Engineer: Which surface does this nanobody cover on its target, an HTH marR-type domain-containing protein?

The target sequence: MTIPRFDELIHPSTRLTLVSTLAAVEWAEFAALRDRLEMSDSALSKQLSTLEEAGYVLSERRSNGRRRTVRVRLTDDGRAAFDGHVAALQAILEAARAPISVDD

The starting nanobody: QVQLVESGGGLVQAGGSLRLSCAVSGRTSGTIIMGWFRQAPGKEREFVATIIEPIGMILYADSVKGRFTISRDTAKNMVFLQMNSLKIEDTALYYCAVLVEIPGPDPDDFPLEFYWGQGTQVTVSS

Here is the predicted structure of the unmutated complex.
Amino acid sequence: MTIPRFDELIHPSTRLTLVSTLAAVEWAEFAALRDRLEMSDSALSKQLSTLEEAGYVLSERRSNGRRRTVRVRLTDDGRAAFDGHVAALQAILEAARAPISVDD
Amino acid sequence: QVQLVESGGGLVQAGGSLRLSCAVSGRTSGTIIMGWFRQAPGKEREFVATIIEPIGMILYADSVKGRFTISRDTAKNMVFLQMNSLKIEDTALYYCAVLVEIPGPDPDDFPLEFYWGQGTQVTVSS
Repeated sequence: MTIPRFDELIHPSTRLTLVSTLAAVEWAEFAALRDRLEMSDSALSKQLSTLEEAGYVLSERRSNGRRRTVRVRLTDDGRAAFDGHVAALQAILEAARAPISVDD
Repeated sequence: QVQLVESGGGLVQAGGSLRLSCAVSGRTSGTIIMGWFRQAPGKEREFVATIIEPIGMILYADSVKGRFTISRDTAKNMVFLQMNSLKIEDTALYYCAVLVEIPGPDPDDFPLEFYWGQGTQVTVSS
């Protein structure tokens, strides 16, 4: 059972898209995330730093002597926060009862 | 403003199928959630199936999981609900709804607007 919890860190469209992309995989390469989200390196790094400071993502450096790559995953806390935020968005729609909209 | 027009409701025997359609028109940028809700006589409105628009994530109510499928055609601004193996308990007025985020000057202020259709009646008989 997912308890709805609106999460202001996840709510902005860019971070929501990033977190959802991570929720669909076990690990994502930084370059693949960057390309899929059409972001610059610095913009993606900033978004990931914000999420990492919150404990929602984990980055892992991988070195093979020639290249340094980074892969990223959603933590358990990040997944719980994402699920709660999605549930909160749905609860908002359910609470807005038709037909008493202002358009009536 | 966003307008929503549902169609495809009707009378169907238990075990049968229906496909609901929702035509979405007007300003659609900023859509966060679109989906289907229903309200049976004497009951509160309840969640049926939703899509989280920026990411395409689909969620179903437990009562319809495995029987109903939500889908969309973004080129035509339409959303659909395929309802299979219908039960008498599925009898309800089915609403299409969207939640739209309105950009504001404050980066921490995300005003949300709700738009609902008028609903389409689904009646399942034994």

Analyst: Mainly a helical face running from target Phe82 to Glu94, the loop after it, and a patch around target Thr17 and Ser20. Structures and binding outcomes alike are computed predictions, not measurements. Numbering is sequential along each chain, with no antibody scheme, and residues are the binder's unless marked as the target's.

Engineer: Does Ile33Val+Met34Ile+Asp108Trp help or hurt?

Analyst: It helps predicted binding, and this mutant becomes the working design. In CDR1, the smaller Val33 still rests against target Leu89 and Leu93, while positions 34 and 108 make no lasting contact before or after. Elsewhere, Pro54 and Ile55 gain target Leu16, and Ala97 gains target Leu93. The nonpolar surfaces may settle together better, but no single edit can take the credit.

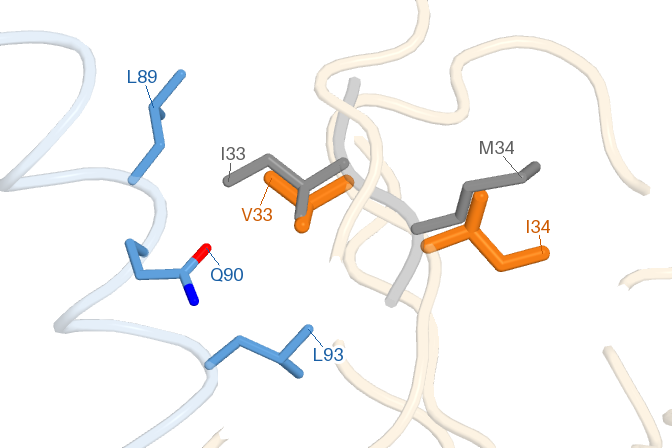
Ile33Val+Met34Ile, with old side chains gray, new ones orange, and target Leu89, Gln90 and Leu93 blue. The close-ups each come from a single predicted structure, whose polar contacts are dashed; the discussion ignores those that don't recur across predictions.

Engineer: Say whether Leu112Pro raises binding.

Analyst: It doesn't; predicted binding falls sharply. Leu112 in CDR3 only grazes target Phe6 and Ile92, yet the mutant has no reliable bound pose. Such light contacts hardly explain that; proline may restrict the backbone and distort the loop.

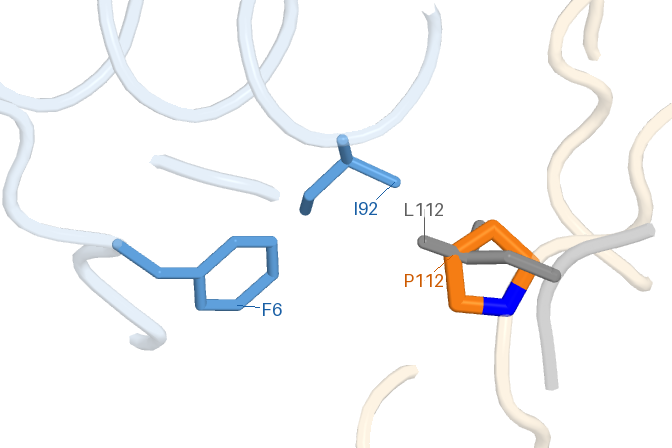
Leu112Pro beside target Phe6 and Ile92.

Engineer: What does Leu59Ser+Leu99Arg+Tyr115His do to the strength of the complex?

Analyst: It greatly weakens the modelled complex. Leu59 lies against target Gln90, Leu99 covers target Ile92 and Leu93, and Tyr115 has no stable partner. The mutant cannot be placed with confidence. Putting charged arginine against two hydrophobic side chains is a plausible cause, though it is not isolated here.

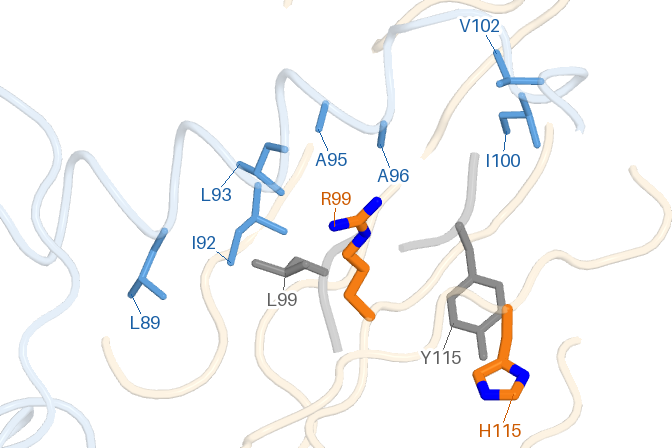
Leu99Arg+Tyr115His near target Leu89, Ile92, Leu93 and Ala96.

Engineer: What does Ile52Val+Glu101Asp+Phe110Arg do to affinity for the target?

Analyst: It reduces predicted affinity severely, leaving no convincing pose. In the working design, Ile52 meets target Val86, Glu101 hydrogen-bonds to target His11, and Phe110 touches target Phe6, Glu8 and His11. Two edits shorten side chains and the third trades a ring for a charge, so any of these contacts could suffer.

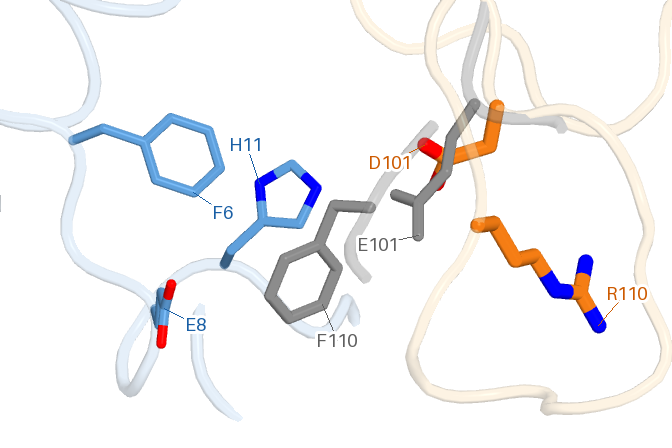
Glu101Asp+Phe110Arg overlaid on the earlier pose, with target Phe6, Glu8 and His11.

Engineer: Does Phe110Leu alone reduce the binder's affinity?

Analyst: Yes, computed affinity decreases. Leucine holds none of the ring's contacts with target Phe6, Glu8 and His11, suggesting it lacks the necessary reach or flat surface. Trp108 picks up target Pro12 and Thr14, and Glu101 bonds to target Ser13, but Ile32, Thr50 and Pro54 each lose packing.

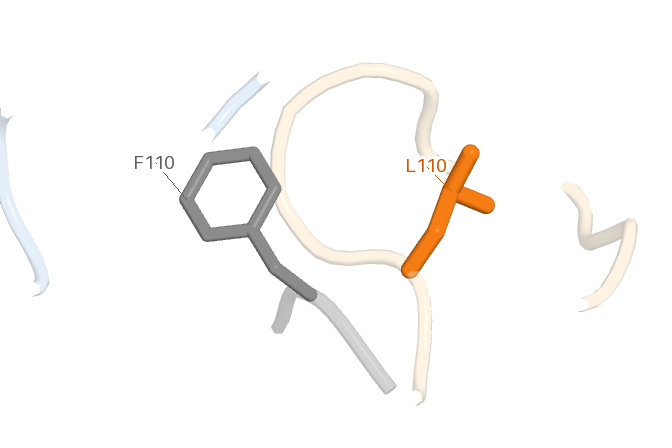
Phe110Leu, with the old binder overlaid on the new pose and no target residue near enough to draw.

Engineer: Consider Thr50Ser+Ile55Val+Leu112Gly. Does it raise, lower, or preserve binding?

Analyst: It lowers predicted binding steeply, and no dependable pose emerges. Thr50 packs against and hydrogen-bonds to target Gln90, Ile55 spans target Leu16, Thr17, Ser20 and Phe82, and Leu112 brushes the target. All three edits remove carbon, which probably thins the packing, and glycine may also loosen CDR3.

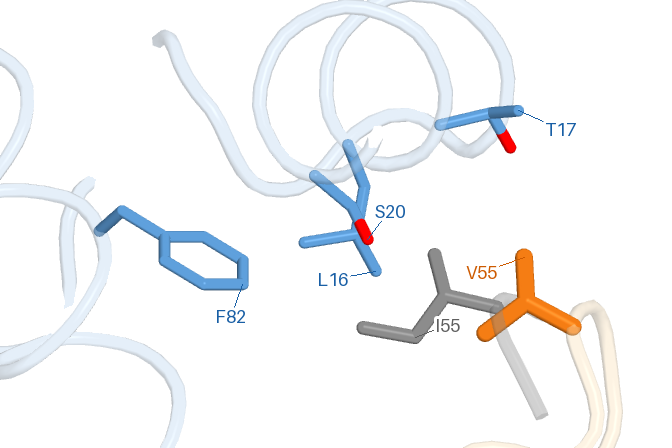
Ile55Val overlaid on the earlier pose, with target Leu16, Thr17, Ser20 and Phe82.

Engineer: Does Ile55Leu+Phe110His+Tyr115Phe help or hurt?

Analyst: It hurts, by the prediction. Leu55 keeps target Leu16 and Phe82 but misses target Thr17 and Ser20. His110 trades the ring's packing for a backbone hydrogen bond with target His11, and position 115 stays out of contact. Leu112 gains packing while Thr50, Ala97 and Leu99 lose some. Similar size apparently does not guarantee a similar fit.

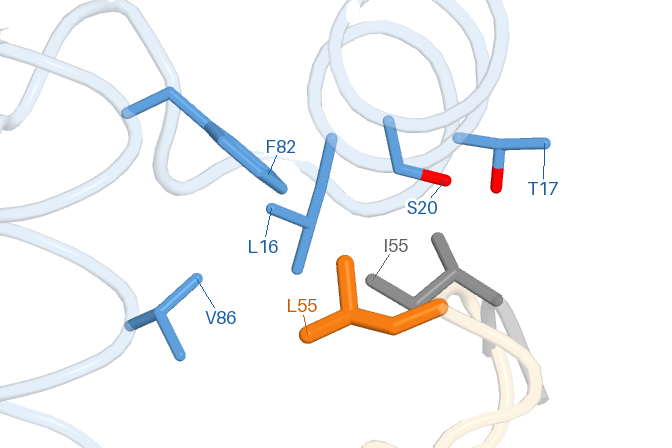
Ile55Leu among target Leu16, Thr17, Ser20, Phe82 and Val86.

Engineer: Say whether Ile32Leu+Ile52Arg raises binding.

Analyst: It doesn't; expected binding is much lower, with no trustworthy pose. Ile32 sits on target Leu89 and Ile52 on target Val86. A long, charged arginine seems poorly suited to a nonpolar valine, although the altered branching at 32 may contribute.

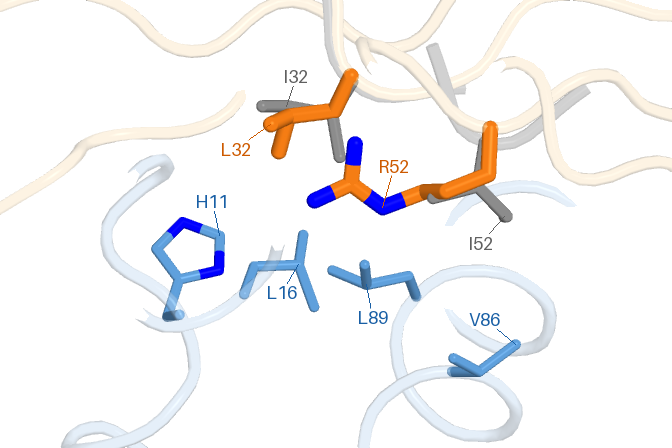
Ile32Leu+Ile52Arg overlaid on the earlier pose, with target His11, Leu16, Val86 and Leu89.

Engineer: What does Ser29Val+Phe110Tyr+Phe114Met do to the strength of the complex?

Analyst: It weakens it in the model. Met114 adds target Ile92 and Leu93 to the existing contact with target Ala96, and position 29 remains unengaged. Tyr110, however, only skims target His11, Glu101 loses its hydrogen bond there, and Ala97 leaves target Leu93. Tyrosine's hydroxyl may fit poorly enough to outweigh methionine's added contacts.

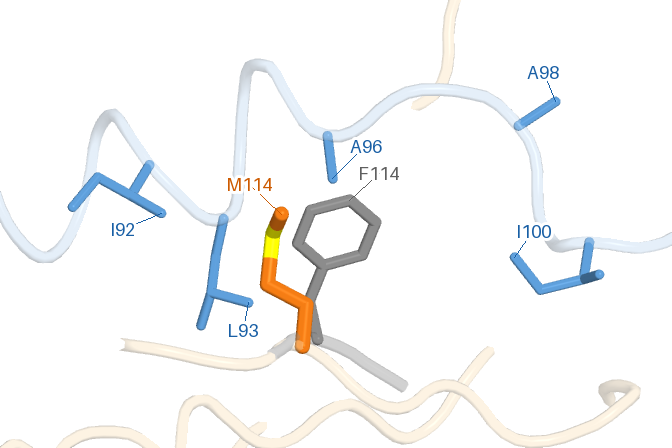
Phe114Met near target Ile92, Leu93 and Ala96.

Engineer: What does Ile32Thr+Met57Ile do to affinity?

Analyst: It cuts predicted affinity heavily, and the binder's placement becomes uncertain. Threonine brings a hydroxyl where Ile32 meets target Leu89, and a stiffer, branched isoleucine replaces the methionine lying across target Phe82 and Val86. Either could disturb the hydrophobic fit.

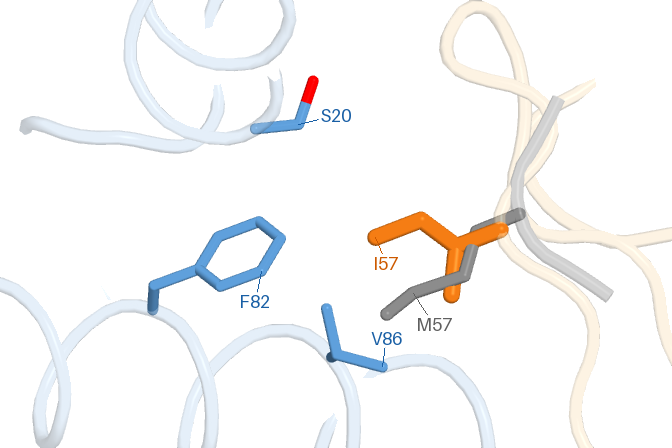
Met57Ile beside target Ser20, Phe82 and Val86.

Engineer: Does Pro111Glu+Phe114His reduce the binder's affinity?

Analyst: No, predicted affinity increases, and both edits join the working design. His114 touches target Ala96 as phenylalanine did, and position 111 has no steady partner either way. Ile55 even loses target Thr17, and Phe110 loses target Glu8, so the contacts don't explain the gain. More polar residues may suit this part of CDR3.

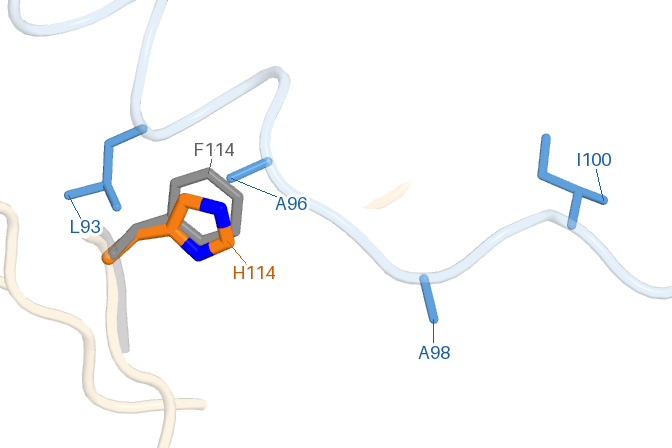
Phe114His near target Leu93, Ala96, Ala98 and Ile100.

Engineer: Consider Leu99Val. Does it raise, lower, or preserve binding?

Analyst: It lowers modelled binding by a wide margin. Val99 still reaches target Ile92 and Leu93, but its surroundings rearrange. Ala97 and Trp116 lose target Leu93 as Thr50 gains it, and Ile32 moves from target Leu89 to target His11. The shorter side chain may keep its partners only at its neighbours' expense.

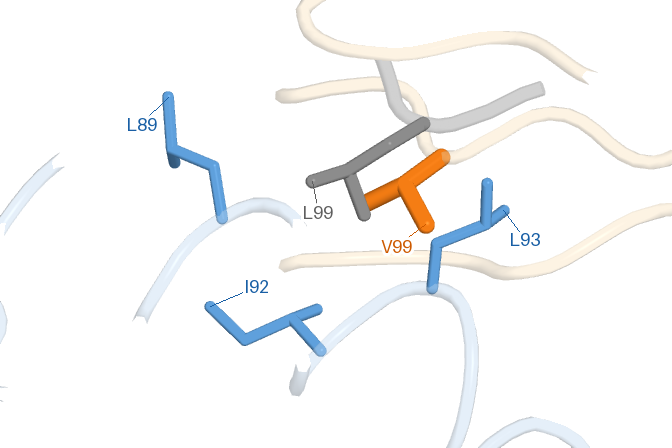
Leu99Val beside target Leu89, Ile92 and Leu93.

Engineer: Does Val33Thr+Glu101Thr+Phe110Tyr help or hurt?

Analyst: It hurts badly in the prediction, which finds no credible pose. Thr33 resembles valine in shape but brings a polar group toward target Leu89 and Leu93. Thr101 may be too short for glutamate's bond to target His11, and Tyr110 alters the ring beside target Phe6 and His11. Their effects cannot be separated.

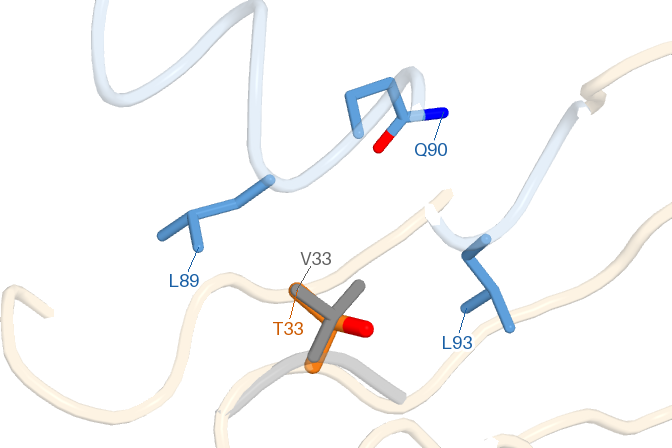
Val33Thr overlaid on the earlier pose, with target Leu89, Gln90 and Leu93.

Engineer: Say whether Ile32Tyr+Val33Met raises binding.

Analyst: It doesn't; computed binding drops greatly. Met33 retains target Leu89 and Leu93, but Tyr32 loses target Leu89 and the binder shifts. Thr31 gains hydrogen bonds to the backbone of target His11 and Ser13, while framework Phe37, Arg45 and Phe47 lose contacts with target Glu94, Ala96 and Gln90 respectively. The extra bulk may lever the framework away.

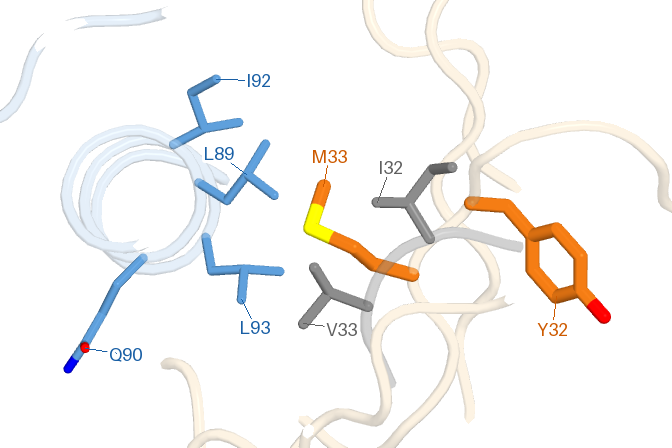
Ile32Tyr+Val33Met near target Leu89, Gln90, Ile92 and Leu93.

Engineer: What does Ala97Val do to the strength of the complex?

Analyst: It strengthens the predicted complex and enters the working design. At the base of CDR3, valine meets target Leu93 as alanine did, and its two extra carbons probably fill the space more snugly. Ile55 also regains target Thr17, while Phe47 loses target Glu94.

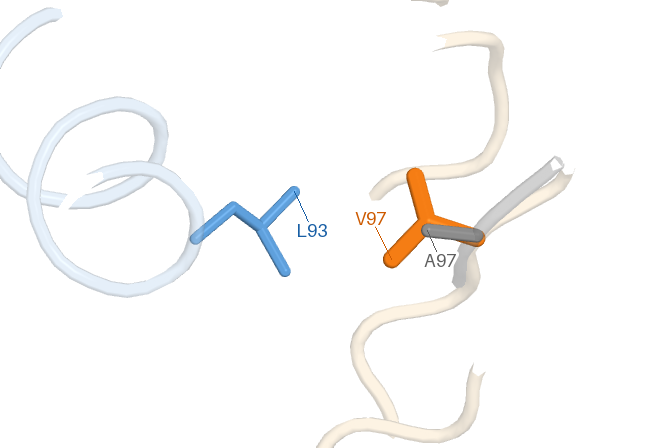
Ala97Val beside target Leu93.

Engineer: What does Val33Leu+Phe110Leu+His114Phe do to affinity?

Analyst: It reduces expected affinity drastically, with no reliable pose. The mutant enlarges the side chain facing target Leu93, removes the ring against target Phe6 and His11, and restores phenylalanine beside target Ala96. Crowding and lost packing could both contribute.

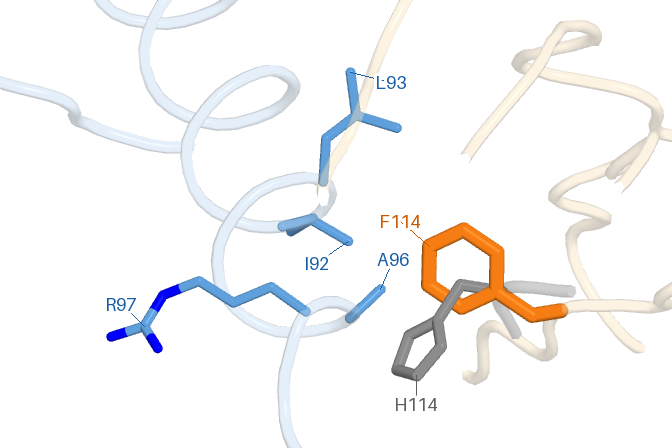
His114Phe near target Ile92, Leu93, Ala96 and Arg97.

Engineer: Does Phe110Leu+His114Phe reduce affinity with Val33 left in place?

Analyst: Yes, predicted affinity still falls a long way. Leu110 keeps target Phe6 but loses target His11, Leu112 loses target Phe6, and Phe114 stays on target Ala96. A large drop therefore doesn't require Val33Leu, though that edit may account for the previous mutant's uncertain pose.

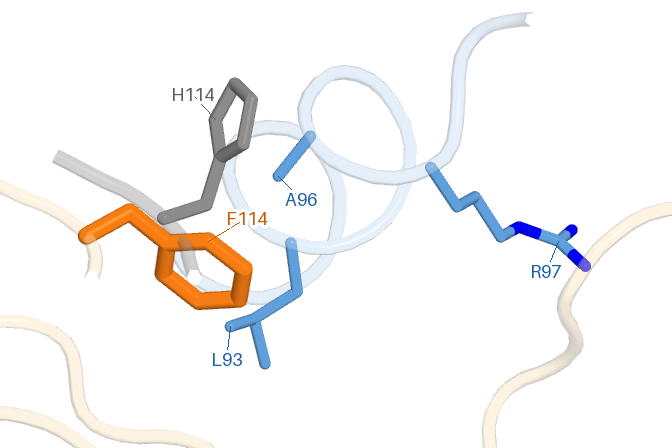
His114Phe beside target Leu93, Ala96 and Arg97.

Engineer: Which design comes out best overall?

Analyst: The one carrying Ile33Val+Met34Ile+Ala97Val+Asp108Trp+Pro111Glu+Phe114His. It is predicted to bind far better than the start, with moderate confidence in its interface.

Its sequence: QVQLVESGGGLVQAGGSLRLSCAVSGRTSGTIVIGWFRQAPGKEREFVATIIEPIGMILYADSVKGRFTISRDTAKNMVFLQMNSLKIEDTALYYCVVLVEIPGPDPWDFELEHYWGQGTQVTVSS

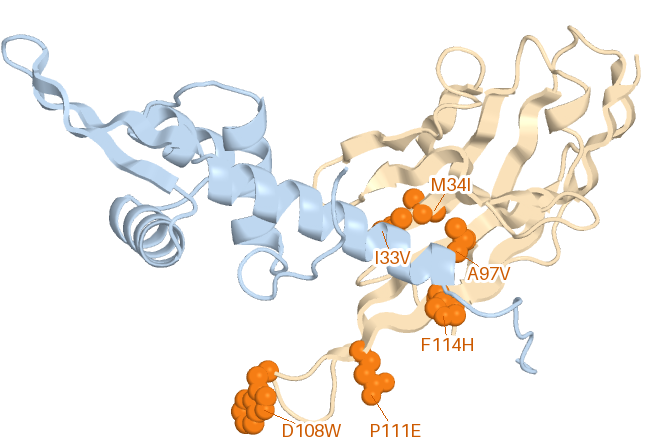
The whole final complex, target pale blue and binder pale orange, with side chains that differ from the start as orange spheres.

Engineer: What does this target want from a binder?

Analyst: The predictions favor closely fitted hydrophobic cover for target Leu89, Ile92 and Leu93, supplied by Ile32, Val33, Val97 and Leu99, with framework Phe37 and Trp116. Single edits give the clearest evidence on size: valine beats alanine at 97, and leucine beats valine at 99. In CDR2, nonpolar Ile52, Ile55 and Met57 cover target Leu16, Phe82 and Val86, though their support comes from combined edits.

Around that core, the models favor hydrogen bonds from Thr50 to target Gln90, Glu101 to target His11, and Arg45 to the backbone of target Ala96 and Arg97. They prefer His114 paired with Glu111, and phenylalanine at 110 against target Phe6 and His11; every mutant replacing that ring fares worse.

They disfavor proline at 112 and, less certainly because the edits come in groups, arginine at 52 or 99 and polar or bulkier side chains at 32 and 33.